# Swapping side chains on a minibinder for an ArsR family regulator

Our target is an ArsR family transcriptional regulator from Chloroflexota.

Target sequence: MARKTILHRLFSSKARAQLVTALFSDPEREYYMRELARATGQVVGSVQRELDNLEEMNLVVSQRRANAKFYRANRNHYLYQEMKSIVAKTTGADNGVPPVKTP

Starting binder: DPIDKTFNFIISIISNAIRIIDEVEDDEDDEDEEDDADDDDDEEVARLILIIFVRAARRMIKQVGDEEQAMRFMKRLEKILRD

Predicted starting complex, target first:
């Protein structure tokens, strides 16, 4: 059996882990559902279900534009900074390359 | 209740992180061993995430205006951290 990722284990859902990774890696970006399904490699039904769960917790918000529904990370959520941190630590952003110092 | 849902999510993350950390100290029962390459890295990440989410839980308890809800949250957090 392939190894479960740390996020999969933490969230108890592969689809949720992958959606959180995509949405909180670039919180300013808007995504539509098929784009998220393609990026995560998950079937649309699973993606829809997890997006609904994330919206119930207000971690993700949606906006309707031109008859399409777009999703983004809720930058005003109580856990916004923590979600960014969990994604940063699990995506290899710290994989041995020294951070570039900026003012 | 969105506040309860958020706290339940925080507790779920904390609980799962503790279980990942505690895998080394599991009971002597024979379990299926999985031969994974980076189990030690998972424990280290789990410890960092635990710290982050415990801090988030404490912040939420401090900010909740309902004293009874804050007390319930505090008891749940203390229980999971004691274990």
């Amino acid at each position: 059996m392939a190894r479960k990722t740390i996020l999969h284990r933490l969230f108890s859902s592969k689809a949720r882990a992958q959606l959180v990774t995509a949405l909180f890696s670039d919180p300013e970006r808007e995504y539509y559902m098929r784009e998220l399904a393609r990026a995560t490699g998950q079937v649309v039904g699973s993606v829809q279900r997890e997006l609904d769960n994330l919206e119930e917790m207000n971690l993700v918000v949606s906006q309707r534009r031109a008859n399409a529904k777009f999703y983004r990370a809720n930058r005003n959520h109580y856990l916004y900074q923590e979600m960014k941190s969990i994604v940063a630590k699990t995506t290899g952003a710290d994989n041995g390359v020294p951070p570039v110092k900026t003012p | 209740d969105p506040i309860d849902k958020t706290f339940n999510f925080i507790i779920s993350i904390i609980s799962n992180a503790i279980r990942i950390i505690d895998e080394v100290e599991d009971d002597e029962d024979d379990e299926d061993e999985e031969d994974d390459a980076d189990d030690d890295d998972d424990e280290e990440v789990a410890r960092l995430i635990l710290i982050i989410f415990v801090r988030a839980a404490r912040r939420m308890i401090k900010q909740v205006g309902d004293e009874e809800q804050a007390m319930r949250f505090m008891k749940r957090l203390e229980k999971i951290l004691r274990d």

Every structure and every effect on binding we discuss comes from computation, not experiment.

## 1. Binder positions 36 and 63

We begin with lysine in place of Asp36, which has no lasting target contact, and glutamate in place of Gln63, which grazes the target's Tyr78. The candidate ranks level with our reference, the starting design. Glu63 hydrogen-bonds to Tyr78 without evident benefit, and Lys36 finds no partner.

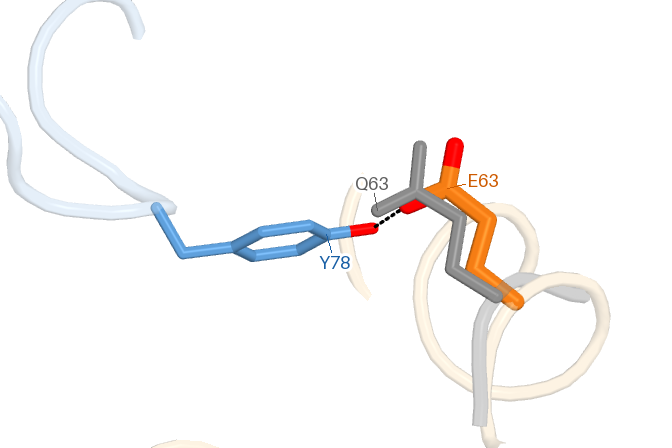
Glutamate in place of Gln63 beside Tyr78, with the old side chain gray, the new orange and target residues blue. Throughout, dashed lines are the polar contacts of just the one model drawn; the discussion ignores those that don't recur across predictions.

## 2. Binder positions 36 and 40

Now take glycine in place of Asp36 and glutamate in place of Asp40, neither aspartate being in steady contact with the target. The prediction hardly moves, probably because the replacements make no steady contact either.

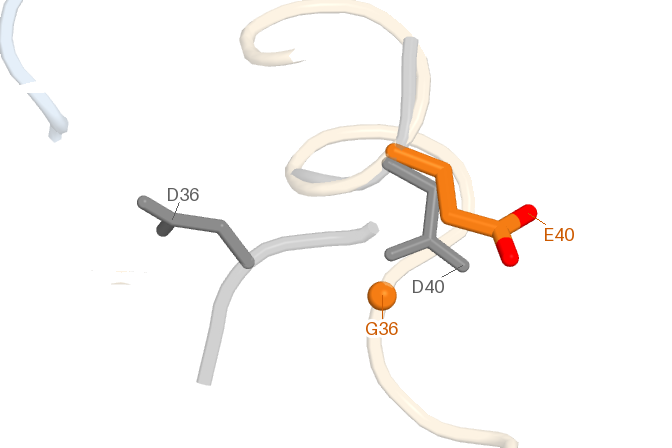
Glycine in place of Asp36 and glutamate in place of Asp40, old binder overlaid on the new pose, with no target residue nearby.

## 3. Binder positions 23 and 59

Here we have glutamine in place of Glu23 and serine in place of Arg59. Glu23 forms a salt bridge with the target's Arg9, while Arg59 bridges to its Glu82 and both packs against and hydrogen-bonds to its Tyr78.

The ranking stays about the same. Both bridges vanish, though Ser59 keeps a hydrogen bond to Tyr78, so these charge pairs seem dispensable.

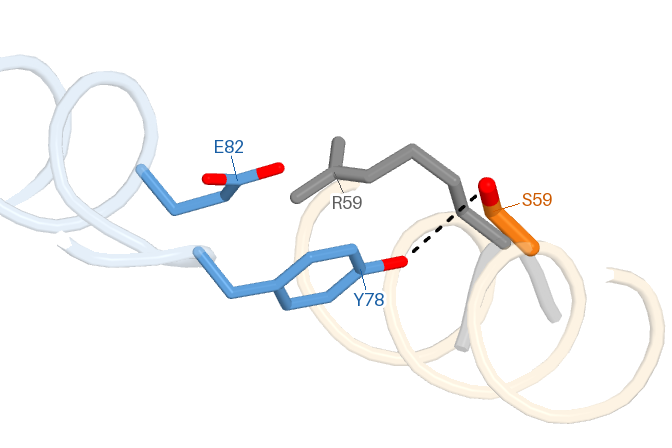
Serine in place of Arg59, with the target's Tyr78 and Glu82.

## 4. Binder positions 53 and 60

Consider histidine in place of Phe53, which lies against the target's Glu82 and Ile86, and valine in place of Met60, which packs on its Tyr78 and shares a backbone hydrogen bond with it.

This candidate falls far behind in the prediction. His53 retains only Ile86, and Val60 scarcely reaches Tyr78. Poorer hydrophobic packing is plausible, but we cannot separate the swaps.

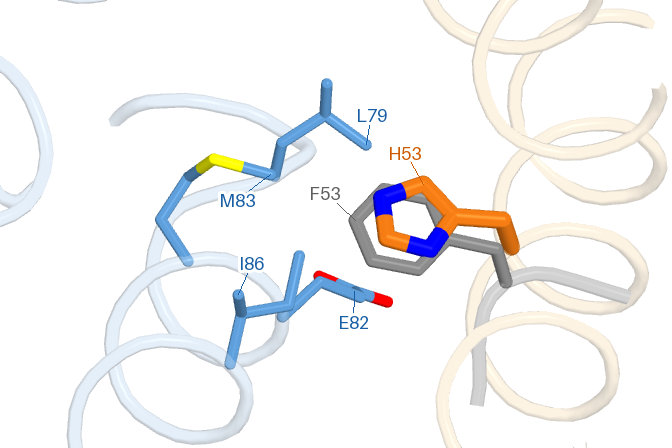
Histidine in place of Phe53, near the target's Leu79, Glu82, Met83 and Ile86.

## 5. Binder positions 9 and 56

Next comes leucine in place of both Phe9 and Ala56. Phe9 nestles among the target's Phe11, Met57, Leu59, Leu79 and Met83; Ala56 touches its Glu82.

The pair ranks worse. Leu9 keeps just Phe11 and Met57. Leu56 reaches Tyr78, but the binder's Arg59 loses its bond to that tyrosine's backbone. An underfilled pocket or crowding near Tyr78 could be responsible.

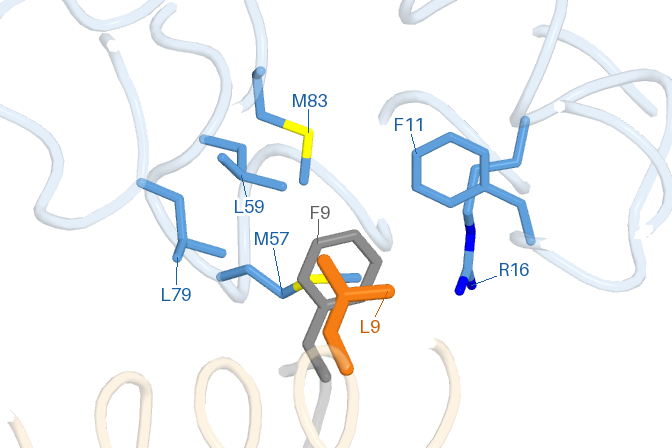
Leucine in place of Phe9, among the target's Phe11, Met57, Leu79 and Met83.

## 6. Binder positions 10 and 13

What about methionine in place of Ile10, which touches the target's Leu79, and tyrosine in place of Ile13, which touches its Leu10 and Phe11?

The candidate underperforms in silico. Those contacts survive and Met10 adds Tyr78, but the binder's Phe9 loses Phe11 and Arg59 again loses its backbone bond. Perhaps the longer side chains displace their neighbors.

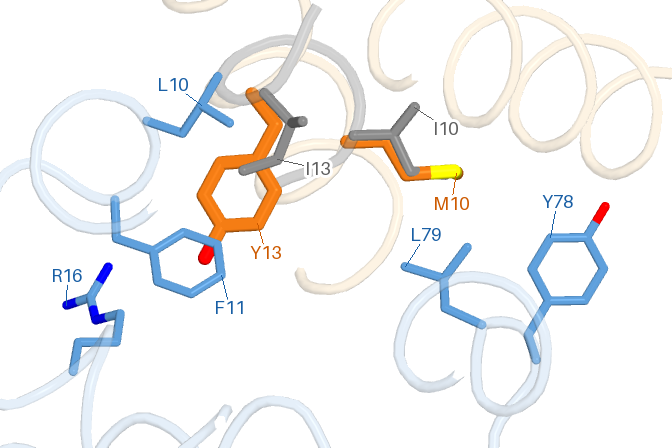
Methionine in place of Ile10 and tyrosine in place of Ile13, with the target's Leu10, Phe11, Tyr78 and Leu79.

## 7. Binder positions 13 and 41

Now we put threonine in place of Ile13, against the target's Leu10 and Phe11, and arginine in place of Asp41, which has no steady partner.

This one ranks better and becomes the reference, carrying both swaps forward. Thr13, branched like isoleucine but smaller, keeps the same partners; Arg41 has none. Elsewhere, the binder's Pro2 meets Met57 and Asn58, and its Asp39 pairs with Arg3, while Ile52 and Phe53 shed some packing. The binder may settle differently, though neither swap alone can take credit.

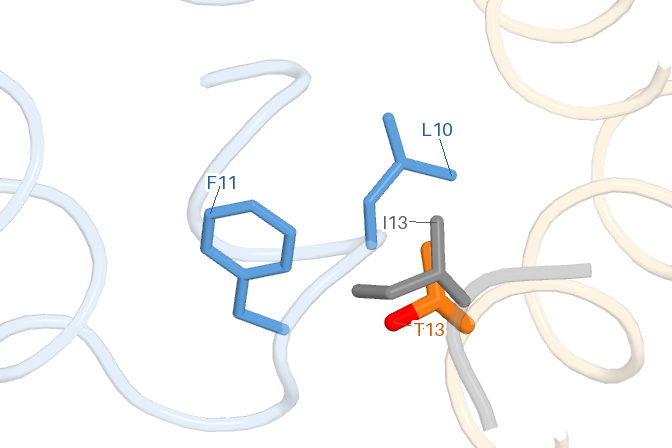
Threonine in place of Ile13, with the target's Leu10 and Phe11.

## 8. Binder positions 9 and 52

We try valine in place of both Phe9, in the target's hydrophobic pocket, and Ile52, against its Glu82.

The result ranks far worse. Val52 adds Leu79 and Met83, but Val9 touches only Arg16 and Met57, and the binder's Pro2 loses its contacts. Valine is probably too short for the pocket.

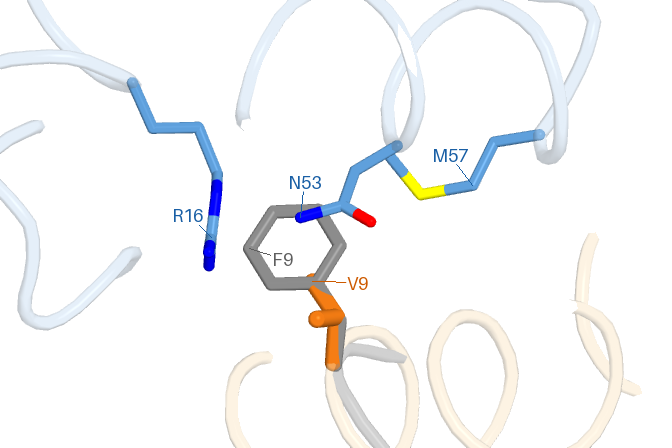
Valine in place of Phe9, old binder overlaid on the new pose, near the target's Arg16, Asn53 and Met57.

## 9. Binder positions 16 and 45

Take valine in place of Asn16 and tyrosine in place of Val45. Asn16 hydrogen-bonds to the target's Ser12 and the backbone of its Arg9 and Leu10; Val45 rests on its Ile6.

In the prediction, this candidate comes out behind. Tyr45 extends to Lys89 and Thr90, but Val16 merely packs on Leu10. Losing asparagine's hydrogen bonds is a likely cost.

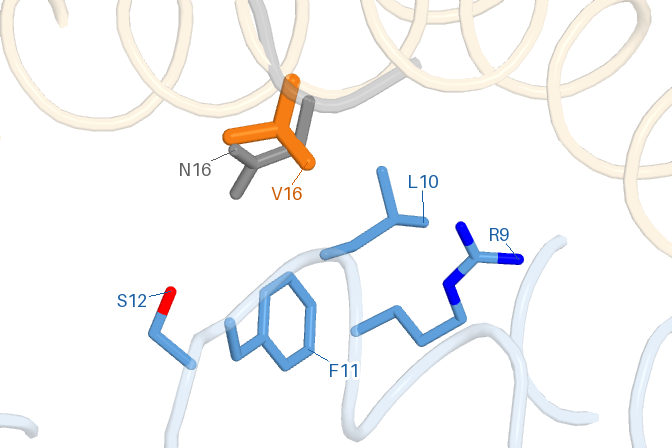
Valine in place of Asn16, with the target's Arg9, Leu10, Phe11 and Ser12.

## 10. Binder positions 5 and 49

Here is leucine in place of Lys5, which touches the target's Met57 and salt-bridges to its Glu56, with valine in place of Ile49, which contacts its Leu10 and Ile86.

The candidate outperforms the reference in silico and replaces it, so both swaps stay. Packing partners are unchanged; the Glu56 bridge goes, and the binder's Glu44 gains one with Lys89. Leucine may suit the greasy Met57, but the contacts do not clearly explain the gain.

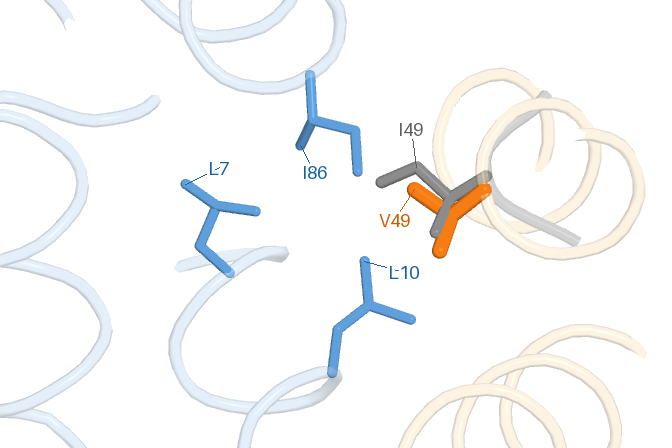
Valine in place of Ile49, with the target's Leu7, Leu10 and Ile86.

## 11. Binder positions 25 and 39

Next is arginine in place of Glu25, which lacks a steady partner, and leucine in place of Asp39, which pairs with the target's Arg3.

The prediction is essentially a tie. Neither newcomer engages the target, and the binder's Asp42 also loses bridges to Arg3 and Arg9, suggesting these pairings contribute little.

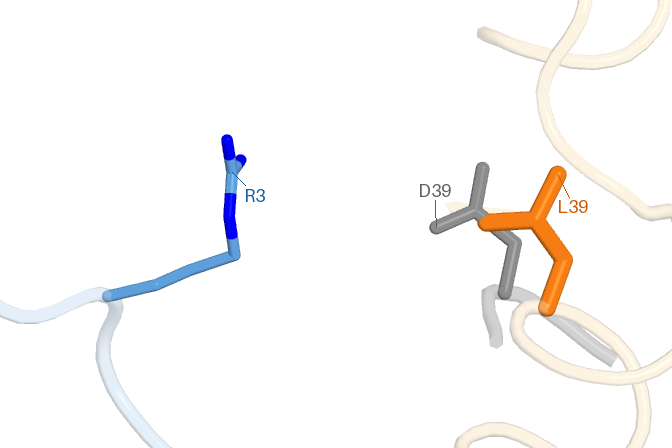
Leucine in place of Asp39, with the target's Arg3.

## 12. Binder positions 9 and 42

Consider asparagine in place of the pocket-filling Phe9 and lysine in place of Asp42, which touches the target's Ile6 and bridges to its Arg3 and Arg9.

The candidate ranks far worse, and the pose shifts. Asn9 leaves the hydrophobic residues to hydrogen-bond with Arg16, while Lys42 keeps only Ile6. With those bridges apparently expendable, the vacated pocket is the stronger suspect.

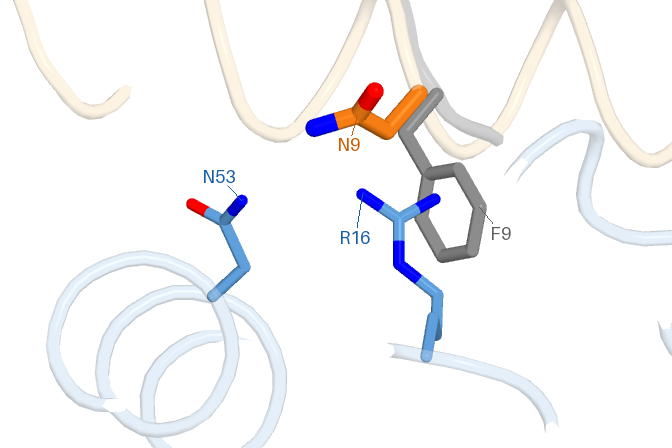
Asparagine in place of Phe9, old binder overlaid on the new pose, with the target's Arg16 and Asn53.

## 13. Binder positions 9 and 42

At the same pocket and arginine-facing site, we try lysine in place of Phe9 and tryptophan in place of Asp42.

This pair underperforms badly in silico, and the binder moves. Trp42 packs along the target's Thr5, Ile6 and Arg9. Lys9 sits against Asn53 and near the positive Arg16, probably adding repulsion to lost packing.

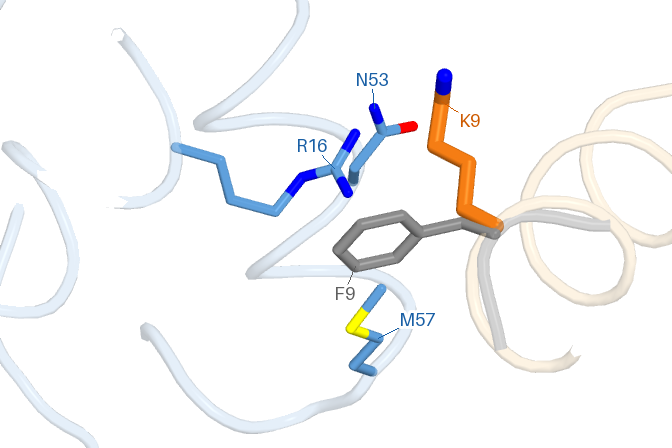
Lysine in place of Phe9, old binder overlaid on the new pose, with the target's Arg16, Asn53 and Met57.

## 14. Binder positions 9 and 59

Now we combine leucine in place of Phe9, in the pocket, with serine in place of Arg59, beside the target's Tyr78 and Glu82.

They rank about even with the reference. Leu9 only brushes the pocket, and Ser59 hydrogen-bonds to Tyr78. Leucine can evidently suffice here, so candidate 5's setback may reflect Leu56 or the earlier background.

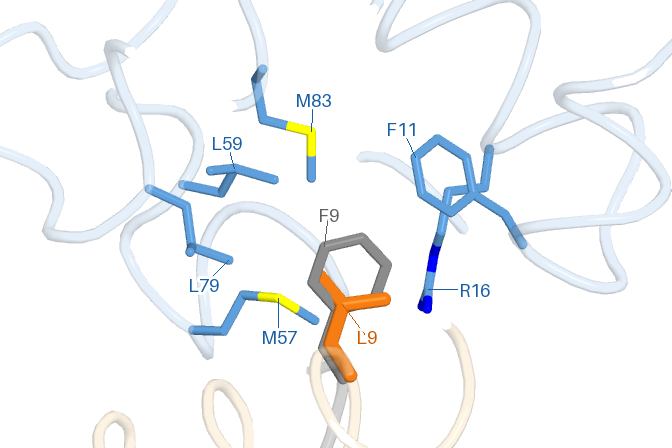
Leucine in place of Phe9, with the target's Phe11, Arg16, Met57, Leu79 and Met83.

## 15. Binder positions 16 and 20

Take leucine in place of Asn16, which bonds to the target's Leu10 backbone and Ser12, and lysine in place of Ile20, which covers its Ile6, Arg9 and Leu10.

The prediction puts this far behind. Leu16 packs on Leu10 and Phe11 without hydrogen bonds, and Lys20 trades its packing for a like charge near Arg9. Both probably hurt.

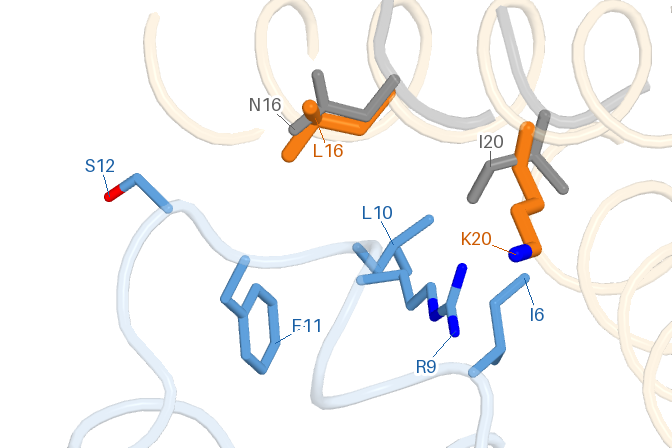
Leucine in place of Asn16 and lysine in place of Ile20, with the target's Ile6, Arg9, Leu10 and Ser12.

## 16. Binder positions 23 and 38

Here we have aspartate in place of Glu23 and glutamine in place of Asp38, which bridge to the target's Arg9 and Arg3 respectively.

The ranking barely changes. Asp23 hardly reaches Arg9, and Gln38 simply leans on Arg3; again, these bridges look optional.

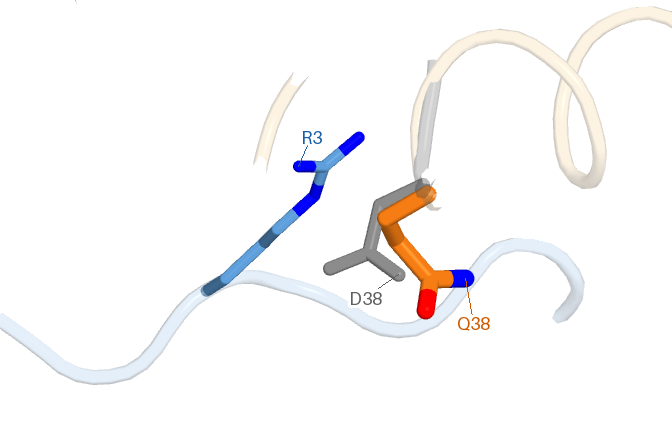
Glutamine in place of Asp38, with the target's Arg3.

## 17. Binder positions 17 and 59

We put valine in place of Ala17, which grazes the target's Leu10, and proline in place of Arg59, the partner of its Tyr78 and Glu82.

This candidate ranks far worse. Val17 packs on Leu10 as the binder's Thr13 loses it, and Pro59 scarcely meets Tyr78. Since serine is tolerated there, proline may distort the helix or forfeit a useful hydrogen bond, though valine could also crowd the interface.

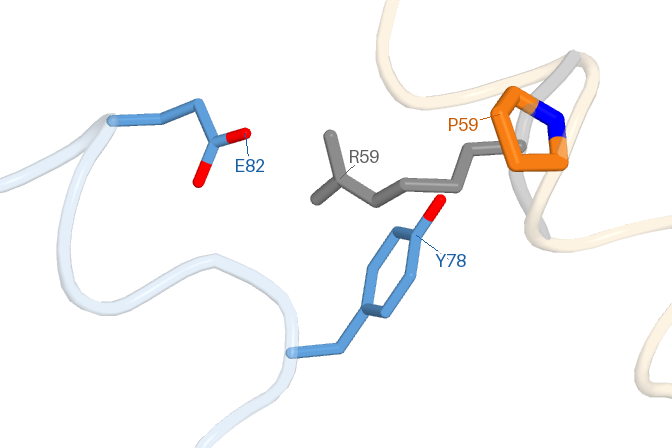
Proline in place of Arg59, with the target's Tyr78 and Glu82.

## What the target wants

The best design is candidate 10, with Leu5, Thr13, Arg41 and Val49. It ranks far better than the start, with a confidently predicted interface.

Final binder: DPIDLTFNFIISTISNAIRIIDEVEDDEDDEDEEDDADDDRDEEVARLVLIIFVRAARRMIKQVGDEEQAMRFMKRLEKILRD

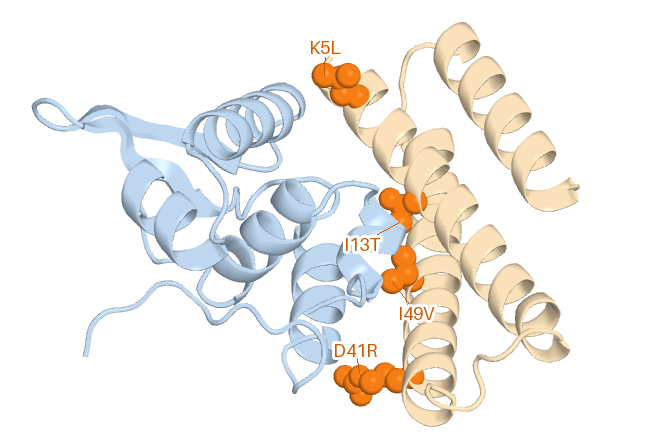
The final complex, target pale blue and binder pale orange, with changed side chains as orange spheres.

Because the swaps come in pairs, individual preferences are inferences. On the binder's first helix, the predictions favor phenylalanine at 9 for the pocket around the target's Phe11, Met57, Leu79 and Met83, with leucine sometimes adequate. They also favor leucine at 5, compact threonine at 13, hydrogen-bonding asparagine at 16, and hydrophobic isoleucine at 20, over the target's Ile6 and Leu10.

On the second helix, they favor hydrophobic Val49 and Phe53 against the target's Ile86, and Met60 plus a hydrogen-bonding residue at 59 beside its Tyr78. The salt bridges that the swaps remove seem largely negotiable.

The predictions argue against small or polar residues at 9, bulk at 13, nonpolar residues at 16, proline at 59, and lysines facing the target's Arg9 or Arg16.